# Reading a Helical Interface: Mutations Against a Glucosaminidase Domain

The target is a glucosaminidase domain-containing protein from a Patescibacteria bacterium; domains of this family typically cut the glycan strands of bacterial cell walls. The sequence may represent one domain of the protein.

Target sequence: MTKHIIPKKVMTNAFLMNVYKTIIIVYSFYIGFSAQVFALDAEAPLGGQPIVEALFNDTASLERKLRQDREEKIAKIRAYYARYDLPLQHEAEHFVDAAETYDIDWRLVAAIGFIESTGGKHACKTADYSAFGWGSCKINFDSYEESINVISMNLGGHNPNTAKHYAGKDITQILEAYNPDHIRPGYTKMVMKQMEIINDQNVQV

The site is mostly helical. Phe15, Val26, Ile51, Val52, Leu55, Leu62 and Leu66 give it a greasy surface. Beside this lies a charged area with Arg67 and Arg70 on one side and Asp97 and Glu100 on the other. Tyr102, Asp103 and His158 form a mixed rim.

The binder is a three-helix miniprotein of 75 residues.

Starting binder sequence: RRRRRRRRENLVLARALLREYEEQRARDENGDGDDEDAARRAALYLQTIAALLEAARDGDDDDPPVASLFARARV

Computed backbone of the complex, before any changes:
């Protein structure tokens, strides 16, 4: 990787004027989709209406797919835990949202939660909202949303204090760092099996 | 809460667009298409990704998920 995502000319005066036009349109319209970003230049000096319209249509379609994928993932995690009426079924949205924020597999922390505490059924009695084996039952959280986010941030490599263990790692490497095979034999395989079971939940959304 | 949802949605979309951009760039490098069109397409992708990431950062220079995506998009 040899270039930044934002070239210097994106920050030049001409590029800044395009960004400001974009911001003005966004304030006039609905926030969260970049469709308005491109409409300002449909006939403008960029000259490529087909290229701009193609990117706009692709982005709109992609946003709809991402929202649909999110709902399906939530439904699968909820169904996975609901098989046995497990407490973490009520936190399904938080697993997916944290995975989206920290760029980890959406099944990973939910599968860990099943292996570590049977989906919260056997959560740590000495630590609040601790169902994932994080901190050896010595770290309290204010909610499962918080514990899911903290763990997801670490496994995604976004905590500088733990990044040497997790940043840039694949799923197998993450799980070996979380609970090495010599400490708990078969841990990685058990968690990955649960990830398959989550993925195989049959839901209609 | 709405601010957190908007940040998350911008990150997810930026990440997905970055993936599409990387695939499109590979196609453009392998094809003999118009180099000016390829450069213009790349600029539009990168401008859109940058706008989404800047909105997600919301002035917070120390935002590791956002910084990670900026780094990944380097050519």
């Amino acid at each position: 990787m040899t270039k930044h995502i934002i070239p210097k000319k994106v920050m030049t005066n001409a590029f800044l004027m395009n960004v400001y036009k974009t911001i003005i349109i966004v304030y006039s319209f609905y926030i969260g989709f970049s469709a308005q970003v491109f409409a300002l230049d449909a006939e403008a000096p960029l000259g490529g209406q087909p290229i701009v319209e193609a990117l706009f249509n692709d982005t709109a379609s992609l946003e709809r797919k991402l929202r649909q994928d999110r709902e399906e993932k939530i439904a699968k995690i909820r169904a996975y835990y609901a098989r046995y009426d497990l407490p973490l079924q009520h936190e399904a949205e938080h697993f997916v949202d944290a995975a989206e924020t920290y760029d980890i597999d959406w099944r990973l922390v939910a599968a860990i939660g099943f292996i570590e505490s049977t989906g919260g059924k056997h959560a740590c009695k000495t630590a609040d909202y601790s169902a994932f084996g994080w901190g050896s039952c010595k770290i309290n959280f204010d909610s499962y949303e918080e514990s899911i986010n903290v763990i997801s941030m670490n496994l995604g490599g976004h905590n500088p204090n733990t990044a040497k263990h997790y940043a840039g790692k694949d799923i197998t490497q993450i799980l070996e760092a979380y609970n090495p095979d010599h400490i708990r034999p078969g841990y990685t395989k058990m968690v990955m099996k649960q990830m398959e079971i989550i993925n195989d939940q049959n839901v209609q959304v | 809460r709405r601010r957190r949802r908007r940040r998350r949605e911008n990150l997810v979309l930026a990440r997905a667009l970055l993936r599409e951009y990387e695939e499109q760039r590979a196609r453009d490098e392998n094809g003999d298409g118009d180099d000016e069109d390829a450069a213009r397409r790349a600029a539009l992708y990168l401008q859109t990704i940058a706008a989404l990431l800047e909105a997600a950062r919301d002035g917070d220079d120390d935002d590791p998920p956002v910084a990670s995506l900026f780094a990944r998009a380097r050519v």

In its modelled complex, helix 1 supplies most of the contacts. Binder Arg8 pairs with target Asp97 and Glu100, Glu9 with Arg67, and Arg15 with Asp103. Leu13, Ala16 and Leu17 cover the greasy surface, helped by Leu44 and Tyr45 from helix 2. Pro64 and Pro65 of helix 3 reach the rim.

Structures and effects on binding alike are calculated, not measured in an experiment. Each mutant is compared with the template, the best design so far.

## p.Thr48Gly

This mutation in helix 2 has a strongly negative predicted effect, so the template stays as it is. Thr48 makes only slight contact with target Leu55, yet with glycine the model finds no reliable binding arrangement. Glycine loosens helices, which may matter more here than the small contact lost.

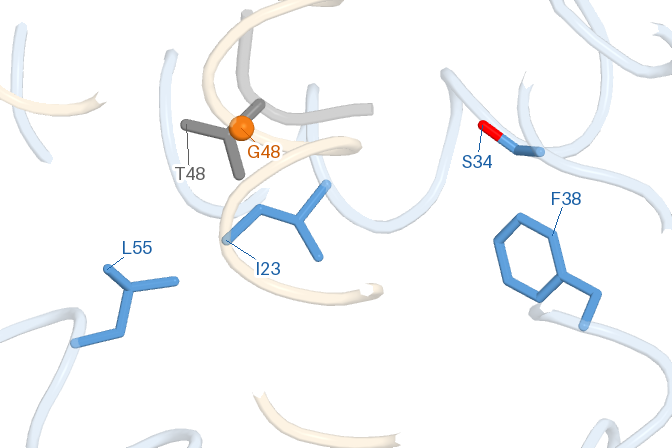
Close-up of p.Thr48Gly, with the old side chain in gray, the new one in orange, and target residues Ile23, Ser34, Phe38 and Leu55 in blue. Only one of the repeated predictions is pictured each time, with dashes for its possible hydrogen bonds; a bond that most other predictions lack is treated as absent in the text.

## p.Asp28Arg

The mutation, late in helix 1, is computed to be favorable, and the mutant becomes the template. Neither Asp28 nor Arg28 holds a steady contact with the target. The binder shifts: Leu11 now touches target Thr101, Glu20 moves away from the like-charged Asp58, and Glu9 comes near the like-charged Glu63. These mixed changes do not explain the gain.

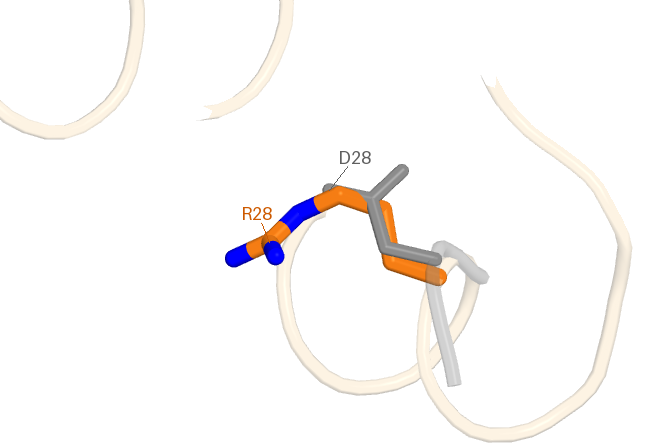
Close-up of p.Asp28Arg, where no target residue is close enough to be drawn.

## p.Arg15His

For this helix 1 mutation the predicted effect is strongly negative, and the template is kept. Arg15 hydrogen-bonds to the backbone of target Glu100 and forms a salt bridge with Asp103. With histidine, no trustworthy pose emerges. Histidine is shorter and mostly uncharged at neutral pH, so it probably cannot replace arginine's positive charge beside Asp103.

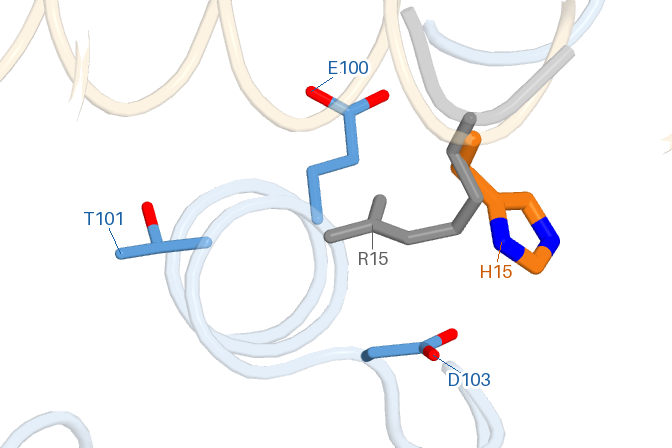
Close-up of p.Arg15His, the mutant laid onto the earlier design's pose, with target residues Glu100, Thr101 and Asp103.

## p.Pro65Val

Here, in helix 3, the predicted effect is positive, and valine joins the template. Proline and valine, both nonpolar, rest against the same target residues, Tyr102 and His158. The pose moves, and Arg15 gains a hydrogen bond to the backbone of target Thr101. Glu9 also leaves the neighborhood of Glu63, Arg5 leaves that of Arg67, and Leu11 loses Thr101. Which of these changes matters is unclear.

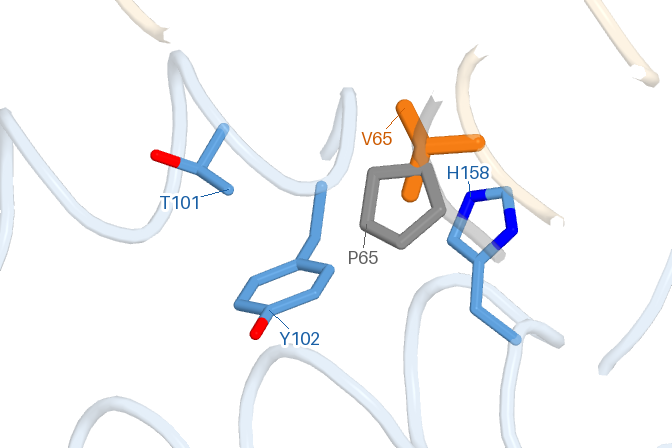
Close-up of p.Pro65Val, with target residues Thr101, Tyr102 and His158.

## p.Glu9Arg

This charge reversal in helix 1 is computed to be unfavorable, and the template does not change. Glu9 forms a salt bridge with target Arg67; Arg9 finds no steady partner, and the pose shifts. A likely reason is that a positive side chain suits the surroundings of Arg67 poorly unless it finds a negative partner.

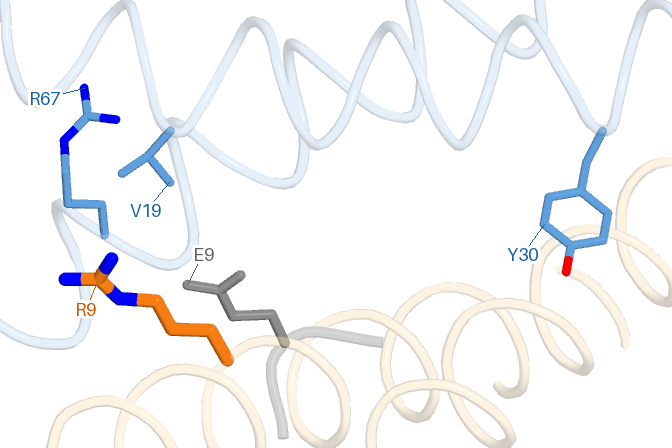
Close-up of p.Glu9Arg, with target residues Val19, Tyr30 and Arg67.

## p.Glu9Phe

The predicted effect is negative, and glutamate remains in the template. Phe9 gives up the salt bridge with target Arg67 and lies against Glu63 instead. A greasy ring gains little from a charged neighbor, which may explain the loss. Elsewhere, Arg41 touches target Ile51, while Glu20 comes close to the like-charged Asp58.

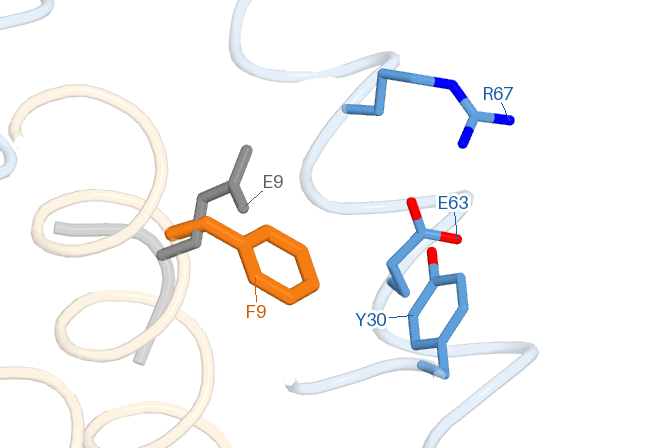
Close-up of p.Glu9Phe, with target residues Tyr30, Glu63 and Arg67.

## p.Val65Thr

In helix 3, this mutation is computed to be unfavorable; the template keeps its valine. Val65 touches target Tyr102 and His158. Thr65 stays against His158 and adds a hydrogen bond to it, but loses Tyr102. The new polar contact apparently does not repay the lost nonpolar one.

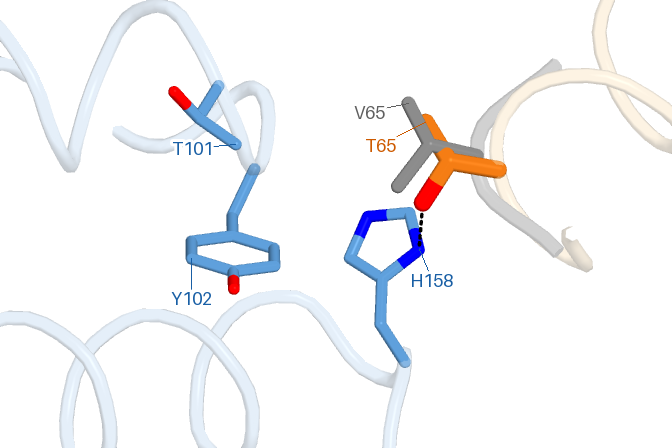
Close-up of p.Val65Thr, with target residues Thr101, Tyr102 and His158.

## p.Arg15Trp

The predicted effect is strongly negative, so Arg15 stays. In the template it hydrogen-bonds to the backbone of target Glu100 and Thr101 and forms a salt bridge with Asp103. Trp15 keeps the bond to Thr101 and packs against Asp103 and His158, but has no charge to offer Asp103. Arg19 takes up a salt bridge there as the pose shifts, seemingly without making good the loss.

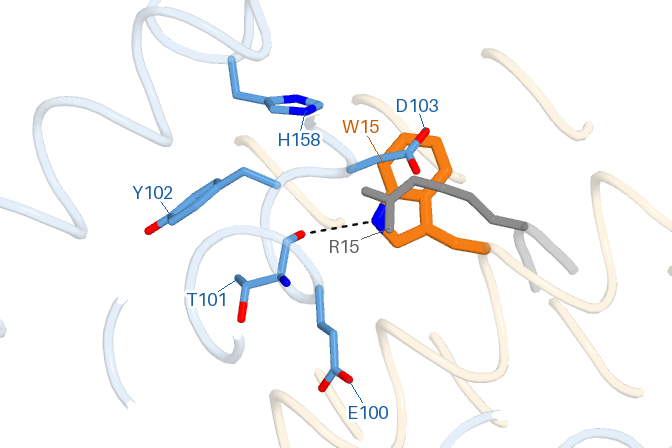
Close-up of p.Arg15Trp, with target residues Glu100, Thr101, Tyr102, Asp103 and His158.

## p.Glu9Ala and p.Arg40Thr

Together, these mutations are predicted to be neutral, and neither enters the template. In helix 1, Ala9 loses the salt bridge with target Arg67 and settles against Tyr30. In helix 2, Arg40 has only slight contact with target Ile51, whereas Thr40 packs against it. The pose shifts, and the pair cannot show whether one mutation offsets the other.

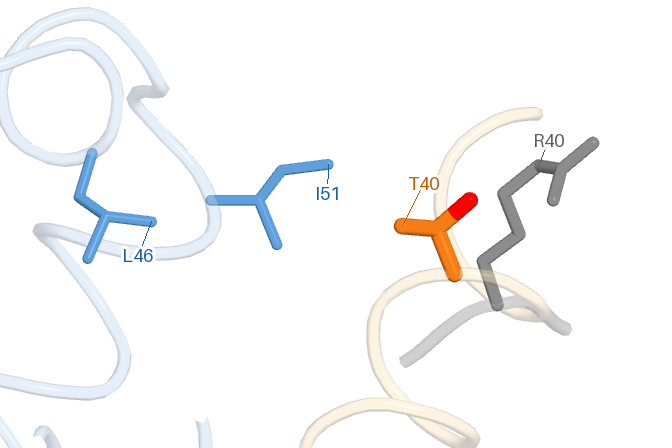
Close-up of p.Arg40Thr, with target residues Leu46 and Ile51.

## p.Arg8Glu

Reversing this charge in helix 1 has a strongly negative predicted effect; the template keeps arginine. Arg8 forms salt bridges with target Asp97 and Glu100, despite having Arg70 nearby. With Glu8, the model has no dependable pose. Repulsion between the new negative charge and the two target acids is the probable cause.

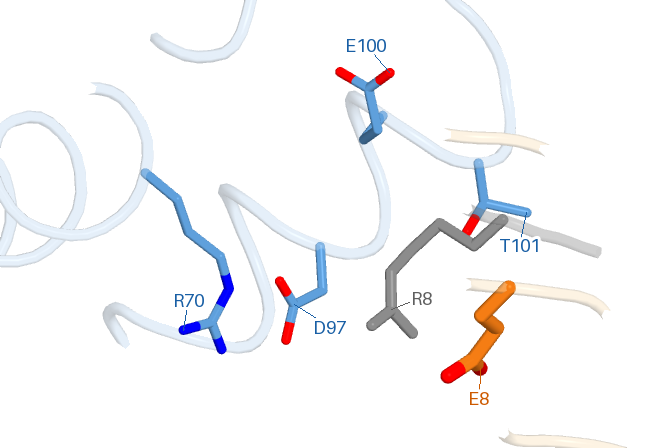
Close-up of p.Arg8Glu, with target residues Arg70, Asp97, Glu100 and Thr101.

## p.Glu9Leu

This mutation is computed to be strongly unfavorable and is not carried forward. Leu9 exchanges the salt bridge with target Arg67 for packing against Glu63, and the pose shifts. As with phenylalanine, a nonpolar side chain meets a charged residue, which is probably a poor match.

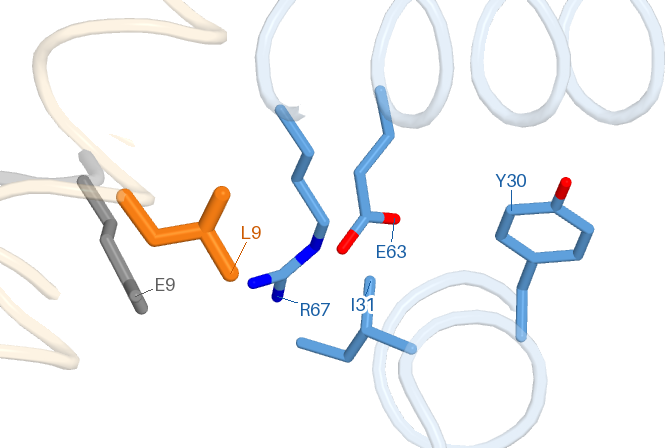
Close-up of p.Glu9Leu, with target residues Tyr30, Ile31, Glu63 and Arg67.

## p.Arg8His and p.Leu11Tyr

The predicted effect of this helix 1 pair is negative, leaving the template unchanged. His8 keeps a hydrogen bond to target Glu100 and touches Thr101, but loses the salt bridges with Asp97 and Glu100. Tyr11 improves on leucine's slight contact with Thr101, packing against it and hydrogen-bonding to its backbone. The weaker charge at position 8 may be the cost, though the mutations are not separated.

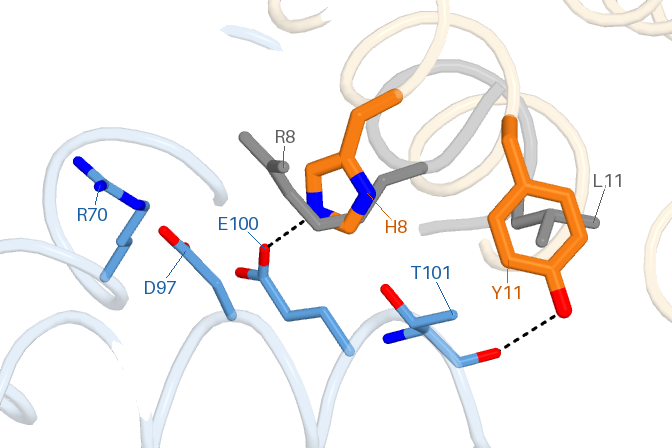
Close-up of p.Arg8His and p.Leu11Tyr, with target residues Arg70, Asp97, Glu100 and Thr101.

## p.Glu54Leu and p.Val65Ile

This pair is computed to be strongly unfavorable, and the template stands. Position 54, in helix 2, has no steady target contact before or after. In helix 3, Ile65 leaves target Tyr102 and His158 for Thr101. The pose shifts, and Arg15 loses its packing on Asp103 and its hydrogen bond to the backbone of Thr101. The blame cannot be divided between the two mutations.

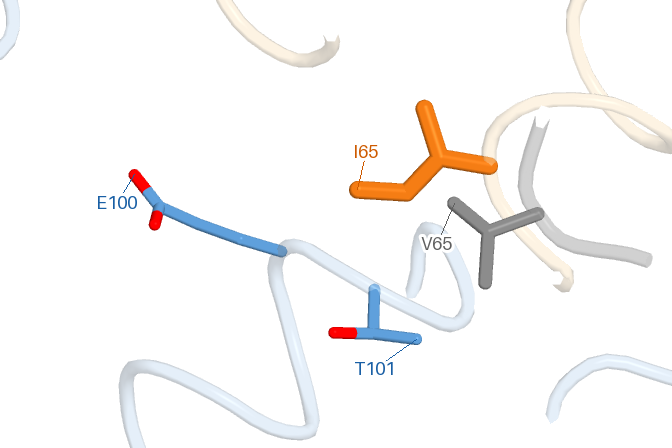
Close-up of p.Val65Ile, the old binder laid onto the new pose, with target residues Glu100 and Thr101.

## p.Val65His

The predicted effect is strongly negative, and valine is retained. His65 still touches target His158 but exchanges Tyr102 for Asp103. The pose shifts, and Arg15 loses its hydrogen bond to the backbone of Thr101. A bulkier, polar ring seems a poor substitute for compact, nonpolar valine.

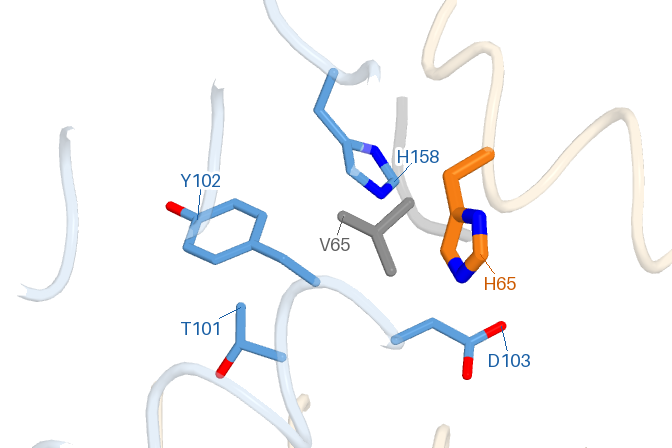
Close-up of p.Val65His, with target residues Thr101, Tyr102, Asp103 and His158.

## p.Arg15Leu and p.Pro64Asp

For these two mutations the predicted effect is strongly negative; neither is kept. Leu15 cannot form arginine's salt bridge with target Asp103 or its hydrogen bonds to the backbone of Glu100 and Thr101. In helix 3, Pro64 has only slight contact with His158. The mutant has no reliable pose. Losing the charge at position 15 is a plausible cause, but the contribution of Asp64 is unknown.

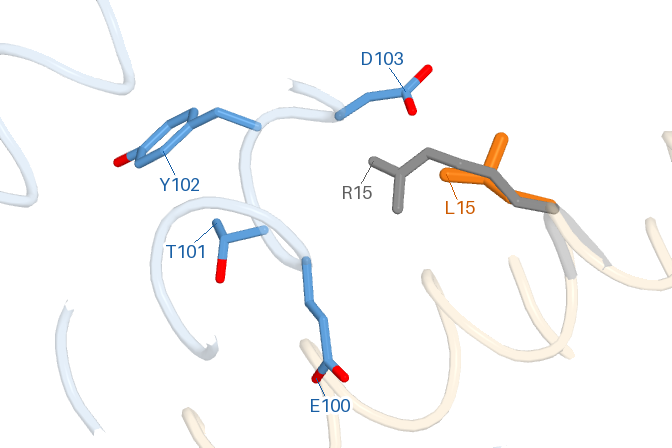
Close-up of p.Arg15Leu, the mutant laid onto the earlier design's pose, with target residues Glu100, Thr101, Tyr102 and Asp103.

## p.Glu20Gln and p.Tyr45Lys

Together, these mutations have a positive predicted effect, and both enter the template. In helix 1, Gln20 keeps glutamate's slight contact with target Leu62. In helix 2, Lys45 has less contact with Leu55 than tyrosine did. The pose shifts, bringing Arg5 near the like-charged Arg67. None of this explains the gain, and neither mutation can claim it alone.

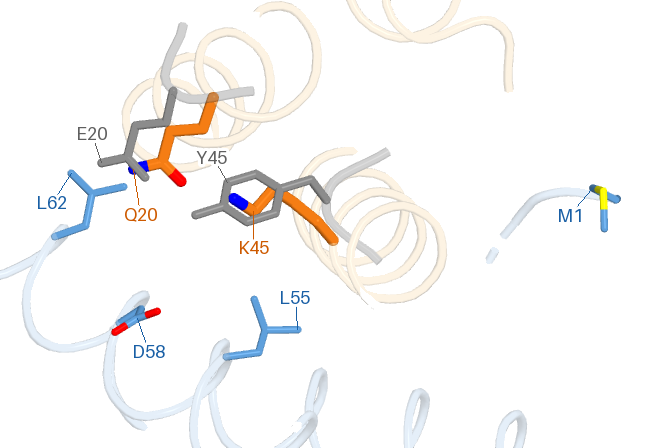
Close-up of p.Tyr45Lys and p.Glu20Gln, with target residues Met1, Leu55, Asp58 and Leu62.

## p.Ala51Ser

This helix 2 mutation is predicted to be neutral, and alanine stays in the template. Ala51 makes slight contact with target Thr22; Ser51 packs against Ile23 and Tyr27 after a shift in pose. More contact does not bring a better prediction here, perhaps because a small polar group gains little beside isoleucine.

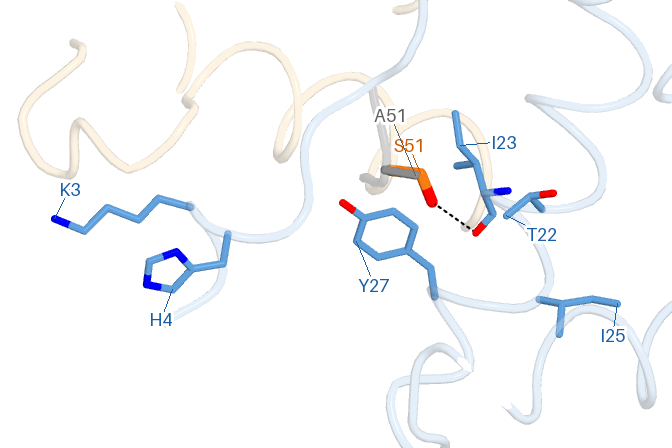
Close-up of p.Ala51Ser, with target residues Lys3, His4, Thr22, Ile23, Ile25 and Tyr27.

## p.Glu9Arg, on the current template

Made again on a changed background, this mutation has no clear predicted effect, and the template keeps glutamate. Arg9 now forms a salt bridge with target Glu63, though it also sits near the like-charged Arg67. That new partner may offset the lost pairing between Glu9 and Arg67. Thr48 also gains packing on target Val26, while Arg8 loses its packing on Glu100.

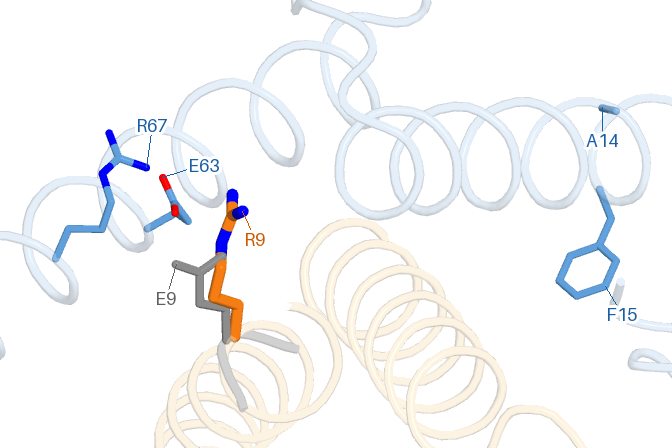
Close-up of p.Glu9Arg, with target residues Ala14, Phe15, Glu63 and Arg67.

## The best design

The best design carries p.Asp28Arg, p.Pro65Val, p.Glu20Gln and p.Tyr45Lys. Its predicted improvement over the starting design is large, and its modelled interface is confident. Arg8, Glu9 and Arg15 keep their salt bridges, and Arg4 forms another with target Glu145.

Final binder sequence: RRRRRRRRENLVLARALLRQYEEQRARRENGDGDDEDAARRAALKLQTIAALLEAARDGDDDDPVVASLFARARV

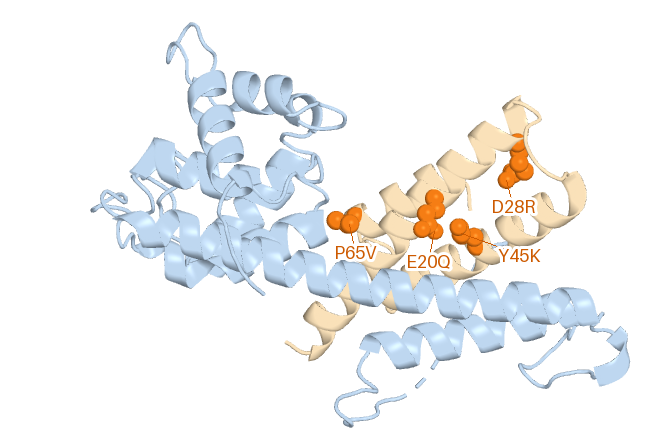
The whole final complex, with the target in pale blue, the binder in pale orange, and side chains that differ from the start as orange spheres.

## What this target wants from a binder

The predictions favor a positive, well-anchored helix 1. Position 8 calls for arginine facing target Asp97 and Glu100: glutamate is strongly unfavorable, and histidine does worse in a pair. Position 15 also calls for arginine, to meet Asp103 and the backbone of Glu100 and Thr101. Histidine and tryptophan fail there in the model, as does leucine in a pair.

Position 9 is more forgiving. Glutamate suits target Arg67, but arginine can be neutral when it reaches Glu63, and alanine is neutral alongside a second mutation. Large nonpolar side chains are best avoided.

Position 65 favors compact, nonpolar valine against target Tyr102 and His158. Proline is acceptable but predicted to be weaker. Threonine and histidine both lose Tyr102 and do worse; so does isoleucine, though it was tested only in a pair.

Leu13, Ala16, Leu17 and Leu44 cover the target's greasy patch around Ile51 and Leu62. Keeping them nonpolar is sensible chemistry, but no mutation here tests it.

Residues with little contact still deserve care. Glycine at position 48 is strongly unfavorable, while arginine at position 28 helps without touching the target. Glutamine at 20 and lysine at 45 help as a pair, for reasons the contacts leave open. A new contact is therefore no guarantee of a better prediction: what it replaces, and how the whole binder shifts, count as well.